Designing a minibinder against a NadR/Ttd14 AAA domain-containing protein

The target was a NadR/Ttd14 AAA domain-containing protein from Pseudobdellovibrionaceae, possibly just one domain of the full protein.

Target sequence: MSSVKRIVLTGAPSSGKSSVMAEIQKRQWPHVALVPESAVVLLSGGFPAPQHHDIEQIRSFQNVILTLQSHLEQVIARQNPAAKYLVLDRARLDGAGFWSLGVQDYLQQFQVSKSDEYSRYDQIIFLGLPTDEFFEGVNERRFHNFEQSQQSEKQLLEVWSGHPNFHFVPAERDFNVKVENVLSLIQQSMLSS

The starting binder had 63 residues and three helices: MTLYRDEILDFAEDAFADQAVKRGIDFDEDLLEDFLEEVLEEFENDEDVSFSAIYRRFLKYIR

Predicted structure:
């Protein structure tokens, strides 16, 4: 009975996660399959975006994400029997990092155990946002958006930093260096298996 | 702040990147950030807007 290893890529929006996923796709690594983000699959596929302050629609959306993510991982693994590694574009627990009412509220509302979710994943690779010095000279509109992304990052770190195989990848002035640092972490994990 | 702000941003960024590649458009961080701000503003001010409507607006935006 072979088990596929699950590697989670996570981080706040605009951390470069989609660029890393695209680069892995281009490299065509043997024995690696990619799992797309469930929220993006749903919204791209015509799932209606919840109305802004309708908590019941938002809860329904999050429940569908949780269910879809489980099935998506299973289906992709089954369709790729040679895969030894799944690289996930976020995981079920990321919803707790997005939840503006807080991580503990999410876990309670959606009946999610942090420790149970941690046991699903073999490695967490967290992509860090640029530091404040990268935004020096940026207009006030972008500074406000950056502060909101920093809040998301803090909450996602609360979610993931307790995982026993957690890796933080800081931003770099040369983004290609960050991408290669993430790819190197994945490759190291594959070699030590 | 919406309860799913980050999911909206992930979708919008993915759609922008995909369309930029398909159309041969050089990636512009300023343009991306302006688009993301517009998407968030529209969602926060319109309770009836579906994400399909925002995706159609994105396609017009980069046309």
């Amino acid at each position: 009975m072979s088990s596929v290893k699950r590697i989670v890529l996570t981080g706040a929006p605009s951390s470069g996660k989609s660029s890393v996923m695209a680069e892995i796709q281009k490299r065509q690594w043997p024995h690696v399959a990619l799992v797309p983000e469930s929220a993006v699959v749903l919204l791209s596929g015509g799932f209606p975006a919840p109305q802004h302050h309708d908590i019941e629609q938002i809860r329904s959306f999050q429940n569908v994400i949780l269910t879809l993510q489980s099935h998506l991982e299973q289906v992709i693994a089954r369709q790729n029997p040679a895969a030894k590694y799944l690289v996930l574009d976020r995981a079920r627990l990321d919803g707790a990092g997005f939840w503006s009412l807080g991580v503990q509220d999410y876990l309670q509302q959606f009946q999610v155990s942090k420790s149970d979710e941690y046991s699903r994943y073999d490695q967490i690779i967290f992509l860090g946002l640029p530091t404040d010095e990268f935004f020096e000279g940026v207009n006030e509109r972008r500074f406000h958006n950056f502060e909101q992304s920093q809040q998301s990052e803090k909450q996602l770190l609360e979610v993931w930093s307790g995982h026993p195989n957690f890796h933080f990848v800081p931003a770099e002035r040369d983004f290609n260096v960050k991408v290669e640092n993430v790819l190197s972490l994945i490759q190291q994990s594959m070699l030590s298996s | 702040m919406t309860l799913y702000r980050d999911e909206i941003l992930d979708f919008a960024e993915d759609a922008f990147a995909d369309q930029a590649v398909k159309r041969g458009i050089d990636f512009d961080e300023d343009l991306l950030e302006d688009f993301l701000e517009e998407v968030l503003e529209e969602f926060e001010n319109d309770e009836d807007v579906s994400f399909s409507a925002i995706y159609r607006r994105f396609l017009k935006y980069i046309r």

The site combined nonpolar target residues (P13, V40, L43, P50, I58, F61, F98) with polar and charged ones (S18, E37, H52, Q62, R90, R141, R142, Q148). Every structure and outcome here came from computation, and none from an experiment. All mutations were in the binder, and each candidate was built on and compared with the running best, initially the starting design.

Candidate 1 combined D6A and F43G. In the binder's first helix, D6 lay against target P13 and F98 and hydrogen-bonded to S152, while binder F43, in the second helix, only grazed target H52. The pair is worth a look, because it impaired predicted binding. No reliable bound structure emerged. Alanine may have left too little side chain at position 6, or glycine may have loosened the second helix.

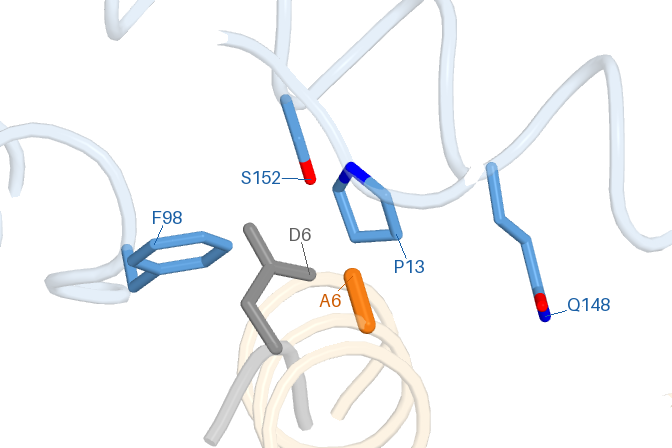
D6A near target P13, F98, Q148 and S152, with the old side chain gray, the new one orange and target residues blue. Each close-up shows one of several predicted models, with close polar atoms joined by dashes; the discussion ignores those that don't recur across predictions.

Candidate 2 carried L3S, Y4W and F43M. Binder L3 rested on target I58, W99 and S100, Y4 touched target P50 and I58 and hydrogen-bonded to the P50 backbone, and F43 grazed target H52. This set, placed in the running best, seemed unfavorable to modelled binding. The binder could not be placed with confidence. Serine plausibly gave up nonpolar contact, and tryptophan may have been too bulky, but the effects were not separated.

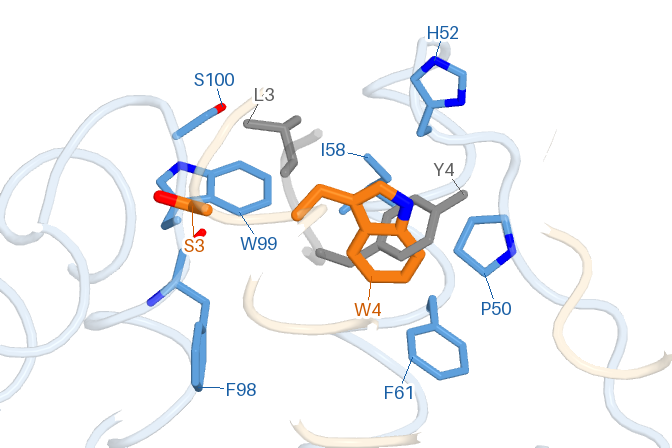
Y4W and L3S with target P50, H52, I58, F61, F98, W99 and S100.

Candidate 3 tried T2N, D34E and E44N. Binder T2 brushed target H52 and S100, E44 brushed target H52, and D34 had no lasting contact. The calculations indicated that these mutations were roughly neutral toward complex formation, and they were not kept. Binder N2 still skimmed target H52, N44 made no steady contact, and the longer E34 formed a salt bridge with target R142. An exposed salt bridge may earn little when water competes for the charges.

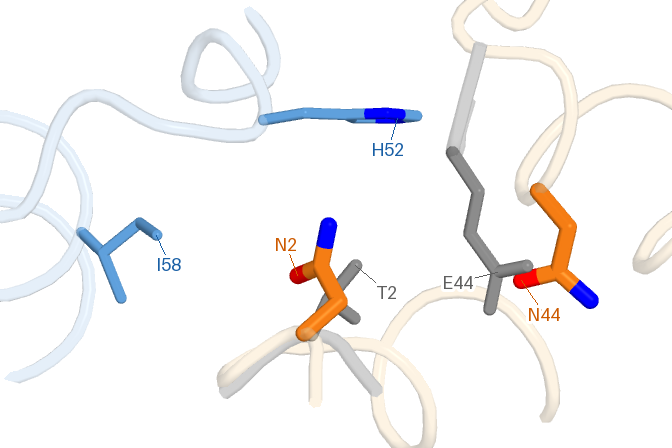
T2N and E44N with target H52 and I58.

Candidate 4 paired Y4I with A17V, both in the first helix. Binder Y4 had its contacts with target P50 and I58, including the backbone hydrogen bond, and A17 had no steady partner. Together they improved predicted binding and entered the running best. Binder I4 kept the packing without the hydrogen bond, and V17 reached target S18. Elsewhere, binder R5, E33 and D34 gained polar links to target N145, S14 and R142, respectively, while F11 left target V40. A compact nonpolar residue at 4 may have seated the helix better, though valine could share the credit.

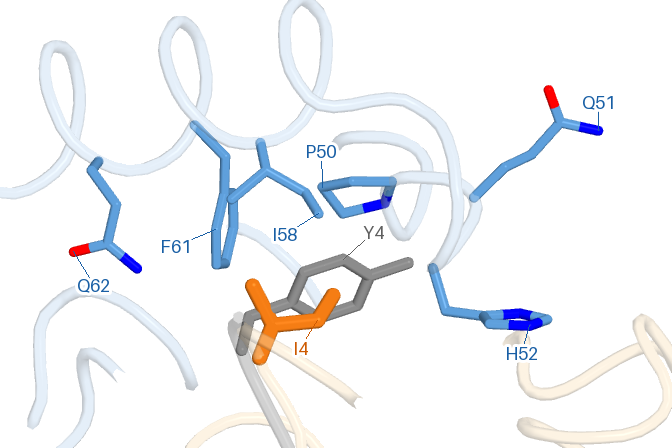
Y4I with target P50, Q51, H52, I58, F61 and Q62.

Candidate 5 made F11V, E13T and F51L. Binder F11 lay on target L43 and S44, E13 touched target S18 and hydrogen-bonded to the S14 backbone, and F51, in the third helix, just reached target S44. This set deserves a look, because it impaired computed binding. Binder V11 contacted target V40 and L43, T13 lost the hydrogen bond and only brushed target S18, and L51 settled against target S44. Shortening positions 11 and 13 likely cost coverage, and both replacements are poor helix formers.

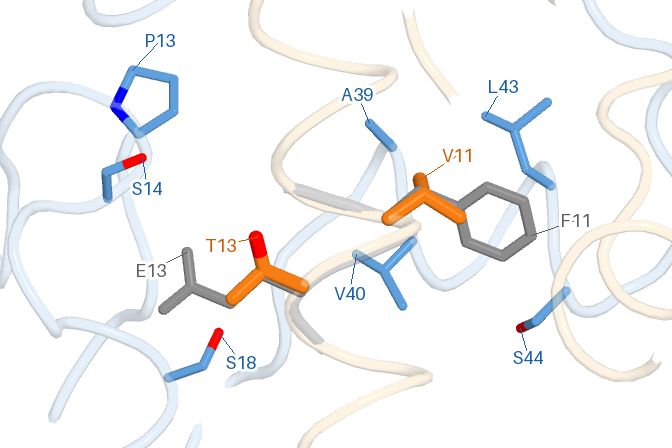
F11V and E13T with target P13, S14, S18, A39, V40, L43 and S44.

Candidate 6 introduced D6W and D10W. Binder D6 sat by target P13, F98 and S152, and D10 formed a salt bridge with target R90 while lying close to the like-charged target E37. In the running best, the pair appeared strongly unfavorable to predicted binding. No trustworthy complex was obtained. Tryptophans on successive helical turns probably crowded the site, and position 10 lost the charge that paired with target R90.

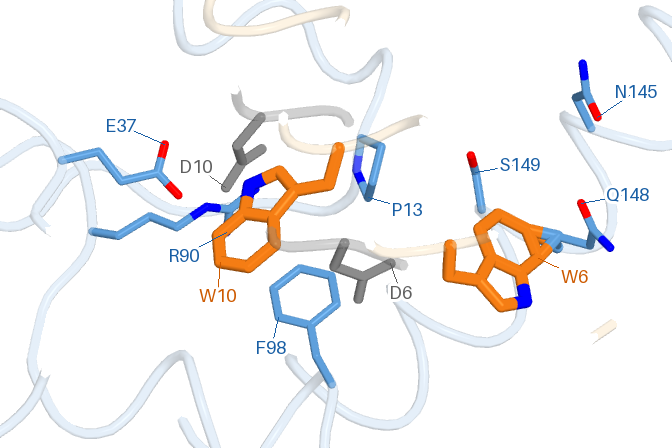
D10W and D6W with target P13, E37, R90, F98, N145, Q148 and S149.

Candidate 7 combined L9S, V17M and F43L. These binder residues had rested on target P13, S18 and H52, respectively. The calculations indicated that the set heavily disfavored complex formation, and they gave no dependable pose. Serine may have stripped the nonpolar cover from the target's proline, but the longer methionine or the loss of the aromatic ring could also have been responsible.

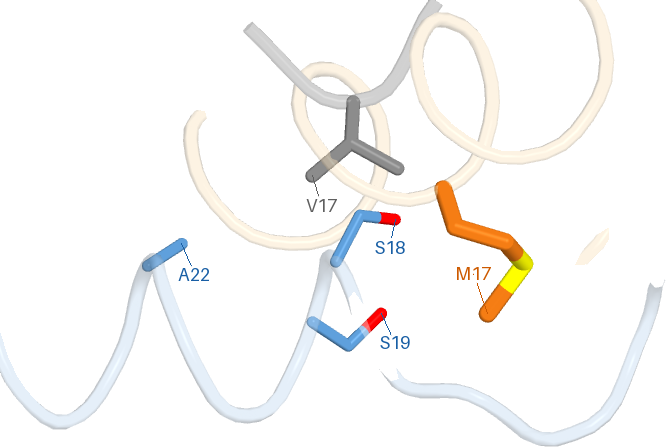
V17M with target S18, S19 and A22.

Candidate 8 tested E7Q with F51L. Binder E7 lay among target A39, F61 and F98 and hydrogen-bonded to Q62, while F51 lightly touched target S44. The pair improved modelled binding and was carried forward. Binder Q7 kept the same partners and L51 packed against target S44, so the contacts explained little. Glutamine may have preserved the hydrogen bond without the cost of burying a charge among nonpolar groups, although neither mutation was tested alone.

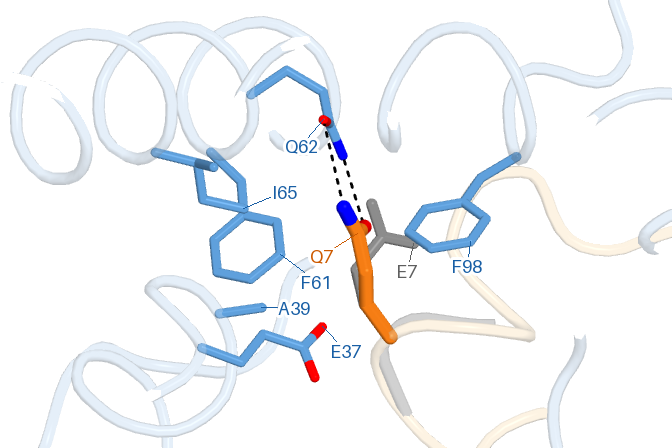
E7Q with target E37, A39, F61, Q62, I65 and F98.

Candidate 9 tried V21L and E44H. Binder V21 had no regular contact, and E44 skimmed target H52. The pair is worth noting, because it hardly moved predicted binding, and the running best stayed. Binder L21 remained out of contact, H44 packed against target H52, and binder E37 slipped off target R142. These looked like minor exchanges at the rim.

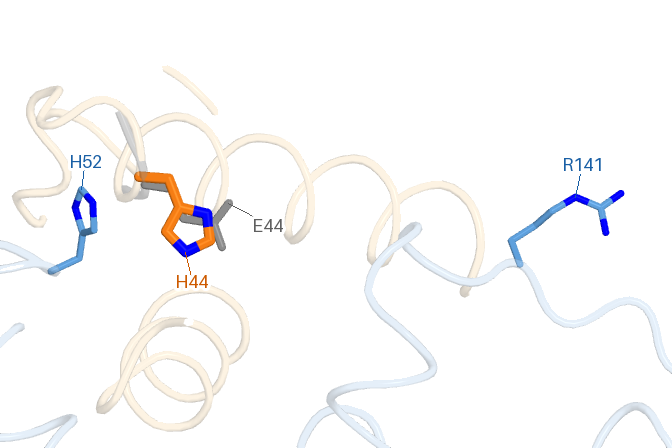
E44H with target H52 and R141.

Candidate 10 carried R5D, D48Q and K60E. Binder R5 lay against target Q148 and hydrogen-bonded to it and to the N145 backbone, while D48 and K60 had no stable target contacts. Placed in the running best, the set seemed unfavorable to computed binding. Binder D5 hydrogen-bonded to target H52 instead, and Q48 and E60 stayed clear. Binder M1, L3 and E13 gained contacts with target Q148, F98 and S14, respectively. Losing the arginine's links may have mattered here, but so might extra negative charge on an already acidic binder.

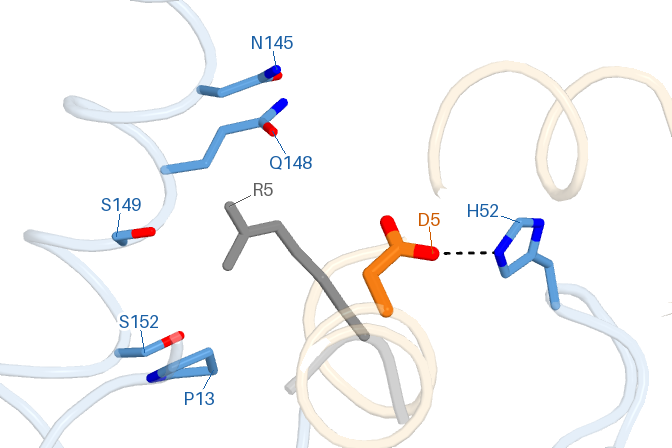
R5D with target P13, H52, N145, Q148, S149 and S152.

Candidate 11 made D6L, D14T and D48Q. Binder D6 still touched target P13 and F98 and hydrogen-bonded to S152, D14 rested on target V40, and the loop residue D48 had no steady partner. The calculations indicated that the set favored complex formation, and it became the running best. Binder L6 traded the hydrogen bond for packing against target P13, R90 and F98, T14 stayed on target V40, and Q48 remained free. Nearby, binder M1 reached target P13, L3 moved from target I58 and S100 toward Q62 and G95, and R5 let go of target N145. Leucine plausibly fitted where alanine had been too small and tryptophan too large, though shedding three negative charges may also have helped.

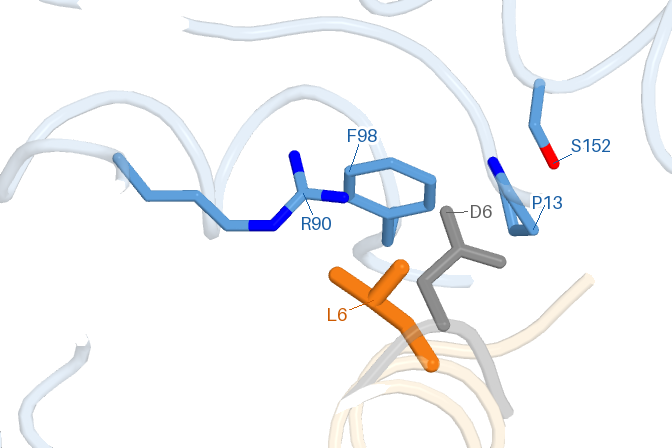
D6L with target P13, R90, F98 and S152.

Candidate 12 paired E37Y with D46G. Binder E37, in the second helix, formed a salt bridge with target R141 and a hydrogen bond with N145, while D46, in a loop, brushed target H52 and H53. The mutations improved predicted binding and were kept. Binder Y37 lay against target N145, G46 had no lasting contact, and E44 packed on target H52. The contacts did not clearly explain the gain, though the ring's broad surface or a more flexible loop might have contributed.

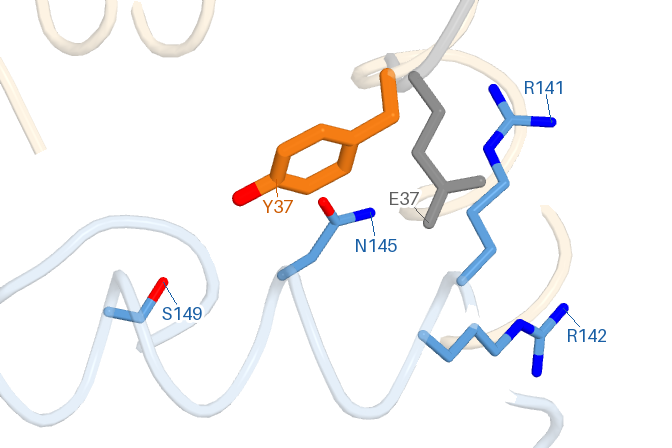
E37Y with target R141, R142, N145 and S149.

Candidate 13 combined F11A, E33D and F43Y. Binder F11 covered target V40, L43 and S44, E33 grazed target S14 and N145, and F43 lay on target P50 and H52. This set merits a look, because it sharply impaired modelled binding. Binder A11 reached only target A39 and V40, D33 formed a salt bridge with target R142, and Y43 touched target A49 and H52 and hydrogen-bonded to the P50 and H52 backbone. The binder shifted, with M1 leaving target P13 and S152 and L3 leaving target Q62. The new polar links apparently could not offset the lost ring at 11.

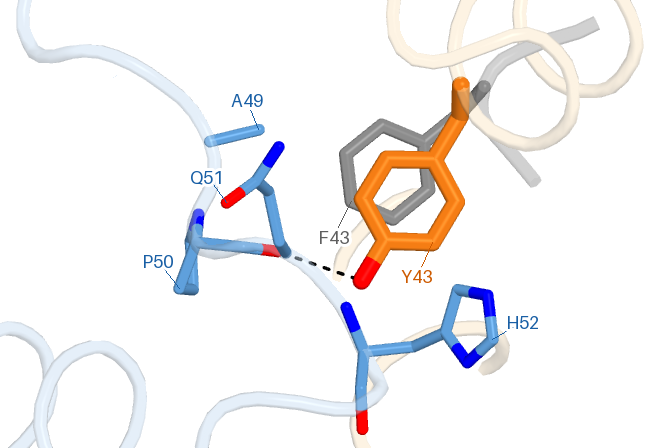
F43Y with target A49, P50, Q51 and H52.

Candidate 14 tested F11A with D18Q. Binder F11 covered target V40, L43 and S44, and D18 had no steady contact. In the running best, this pair appeared highly unfavorable to predicted binding. Binder A11 again reached only target A39 and V40, Q18 skimmed target P36, V40 and D89, and the binder shifted much as before. Since these two candidates shared only F11A, the phenylalanine probably anchored the helix.

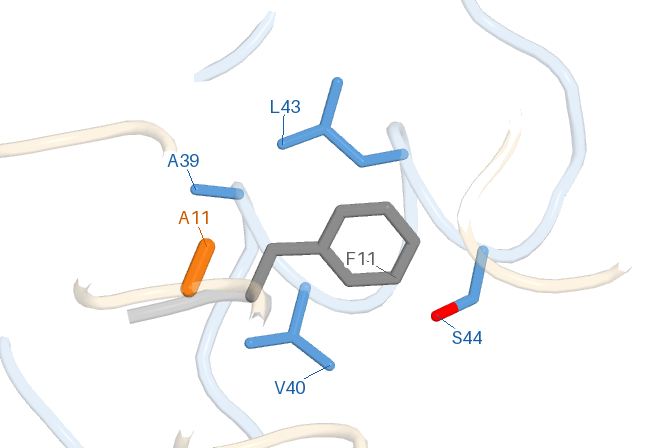
F11A with target A39, V40, L43 and S44.

Candidate 15 carried R5D and E44H. Binder R5 hydrogen-bonded to target Q148, and E44 rested on target H52. The calculations indicated that the pair was about neutral toward complex formation, so it was not kept. Binder D5 merely brushed target H52, on which H44 packed. Binder M1 gained target F98 but lost S152, while E13 and Y37 hydrogen-bonded to target S18 and S149, respectively. Arginine at 5 thus looked dispensable in this background, perhaps because other contacts compensated.

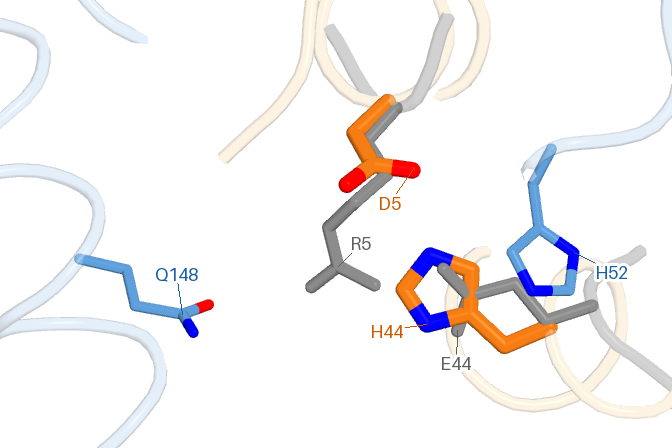
E44H and R5D with target H52 and Q148.

The overall best was candidate 12, which carried Y4I, D6L, E7Q, D14T, A17V, E37Y, D46G, D48Q and F51L. Its predicted binding was far better than that of the start, and its interface was modelled with confidence.

Final sequence: MTLIRLQILDFAETAFVDQAVKRGIDFDEDLLEDFLYEVLEEFENGEQVSLSAIYRRFLKYIR

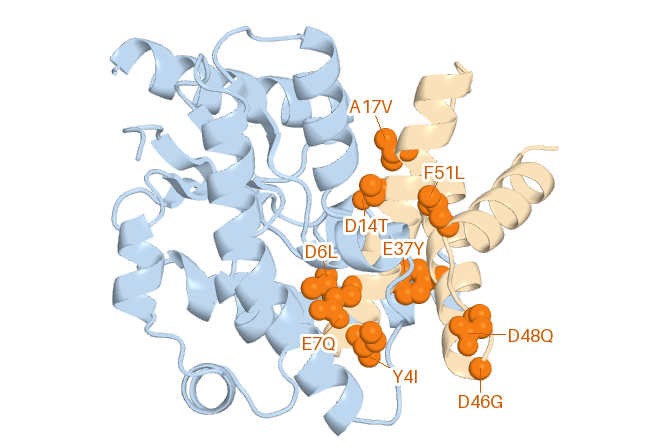
The whole final complex, with the target pale blue, the binder pale orange and side chains that differ from the start as orange spheres.

With the caution that mutations always came in groups, the predictions favored a largely nonpolar face on the binder's first helix. That meant phenylalanine at 11 over target V40, L43 and S44, and medium-sized aliphatic residues at 3, 4, 6 and 9 against target P13, P50, I58, F98 and W99. They also favored neutral glutamine at 7 beside target Q62 and small, uncharged residues at 14 and 17. The best design kept aspartate at 10 for target R90, while its second helix offered acids (D30, D34, E41) to target R141 and R142 and aromatic rings (Y37, F43) to target N145, P50 and H52.

The predictions argued most clearly against shrinking binder position 11. Candidates with tryptophan at 4, 6 or 10, serine at 3 or 9, alanine at 6 or any tested replacement of F43 also fared worse. Extra hydrogen bonds and salt bridges at the rim were no dependable route to better predicted binding.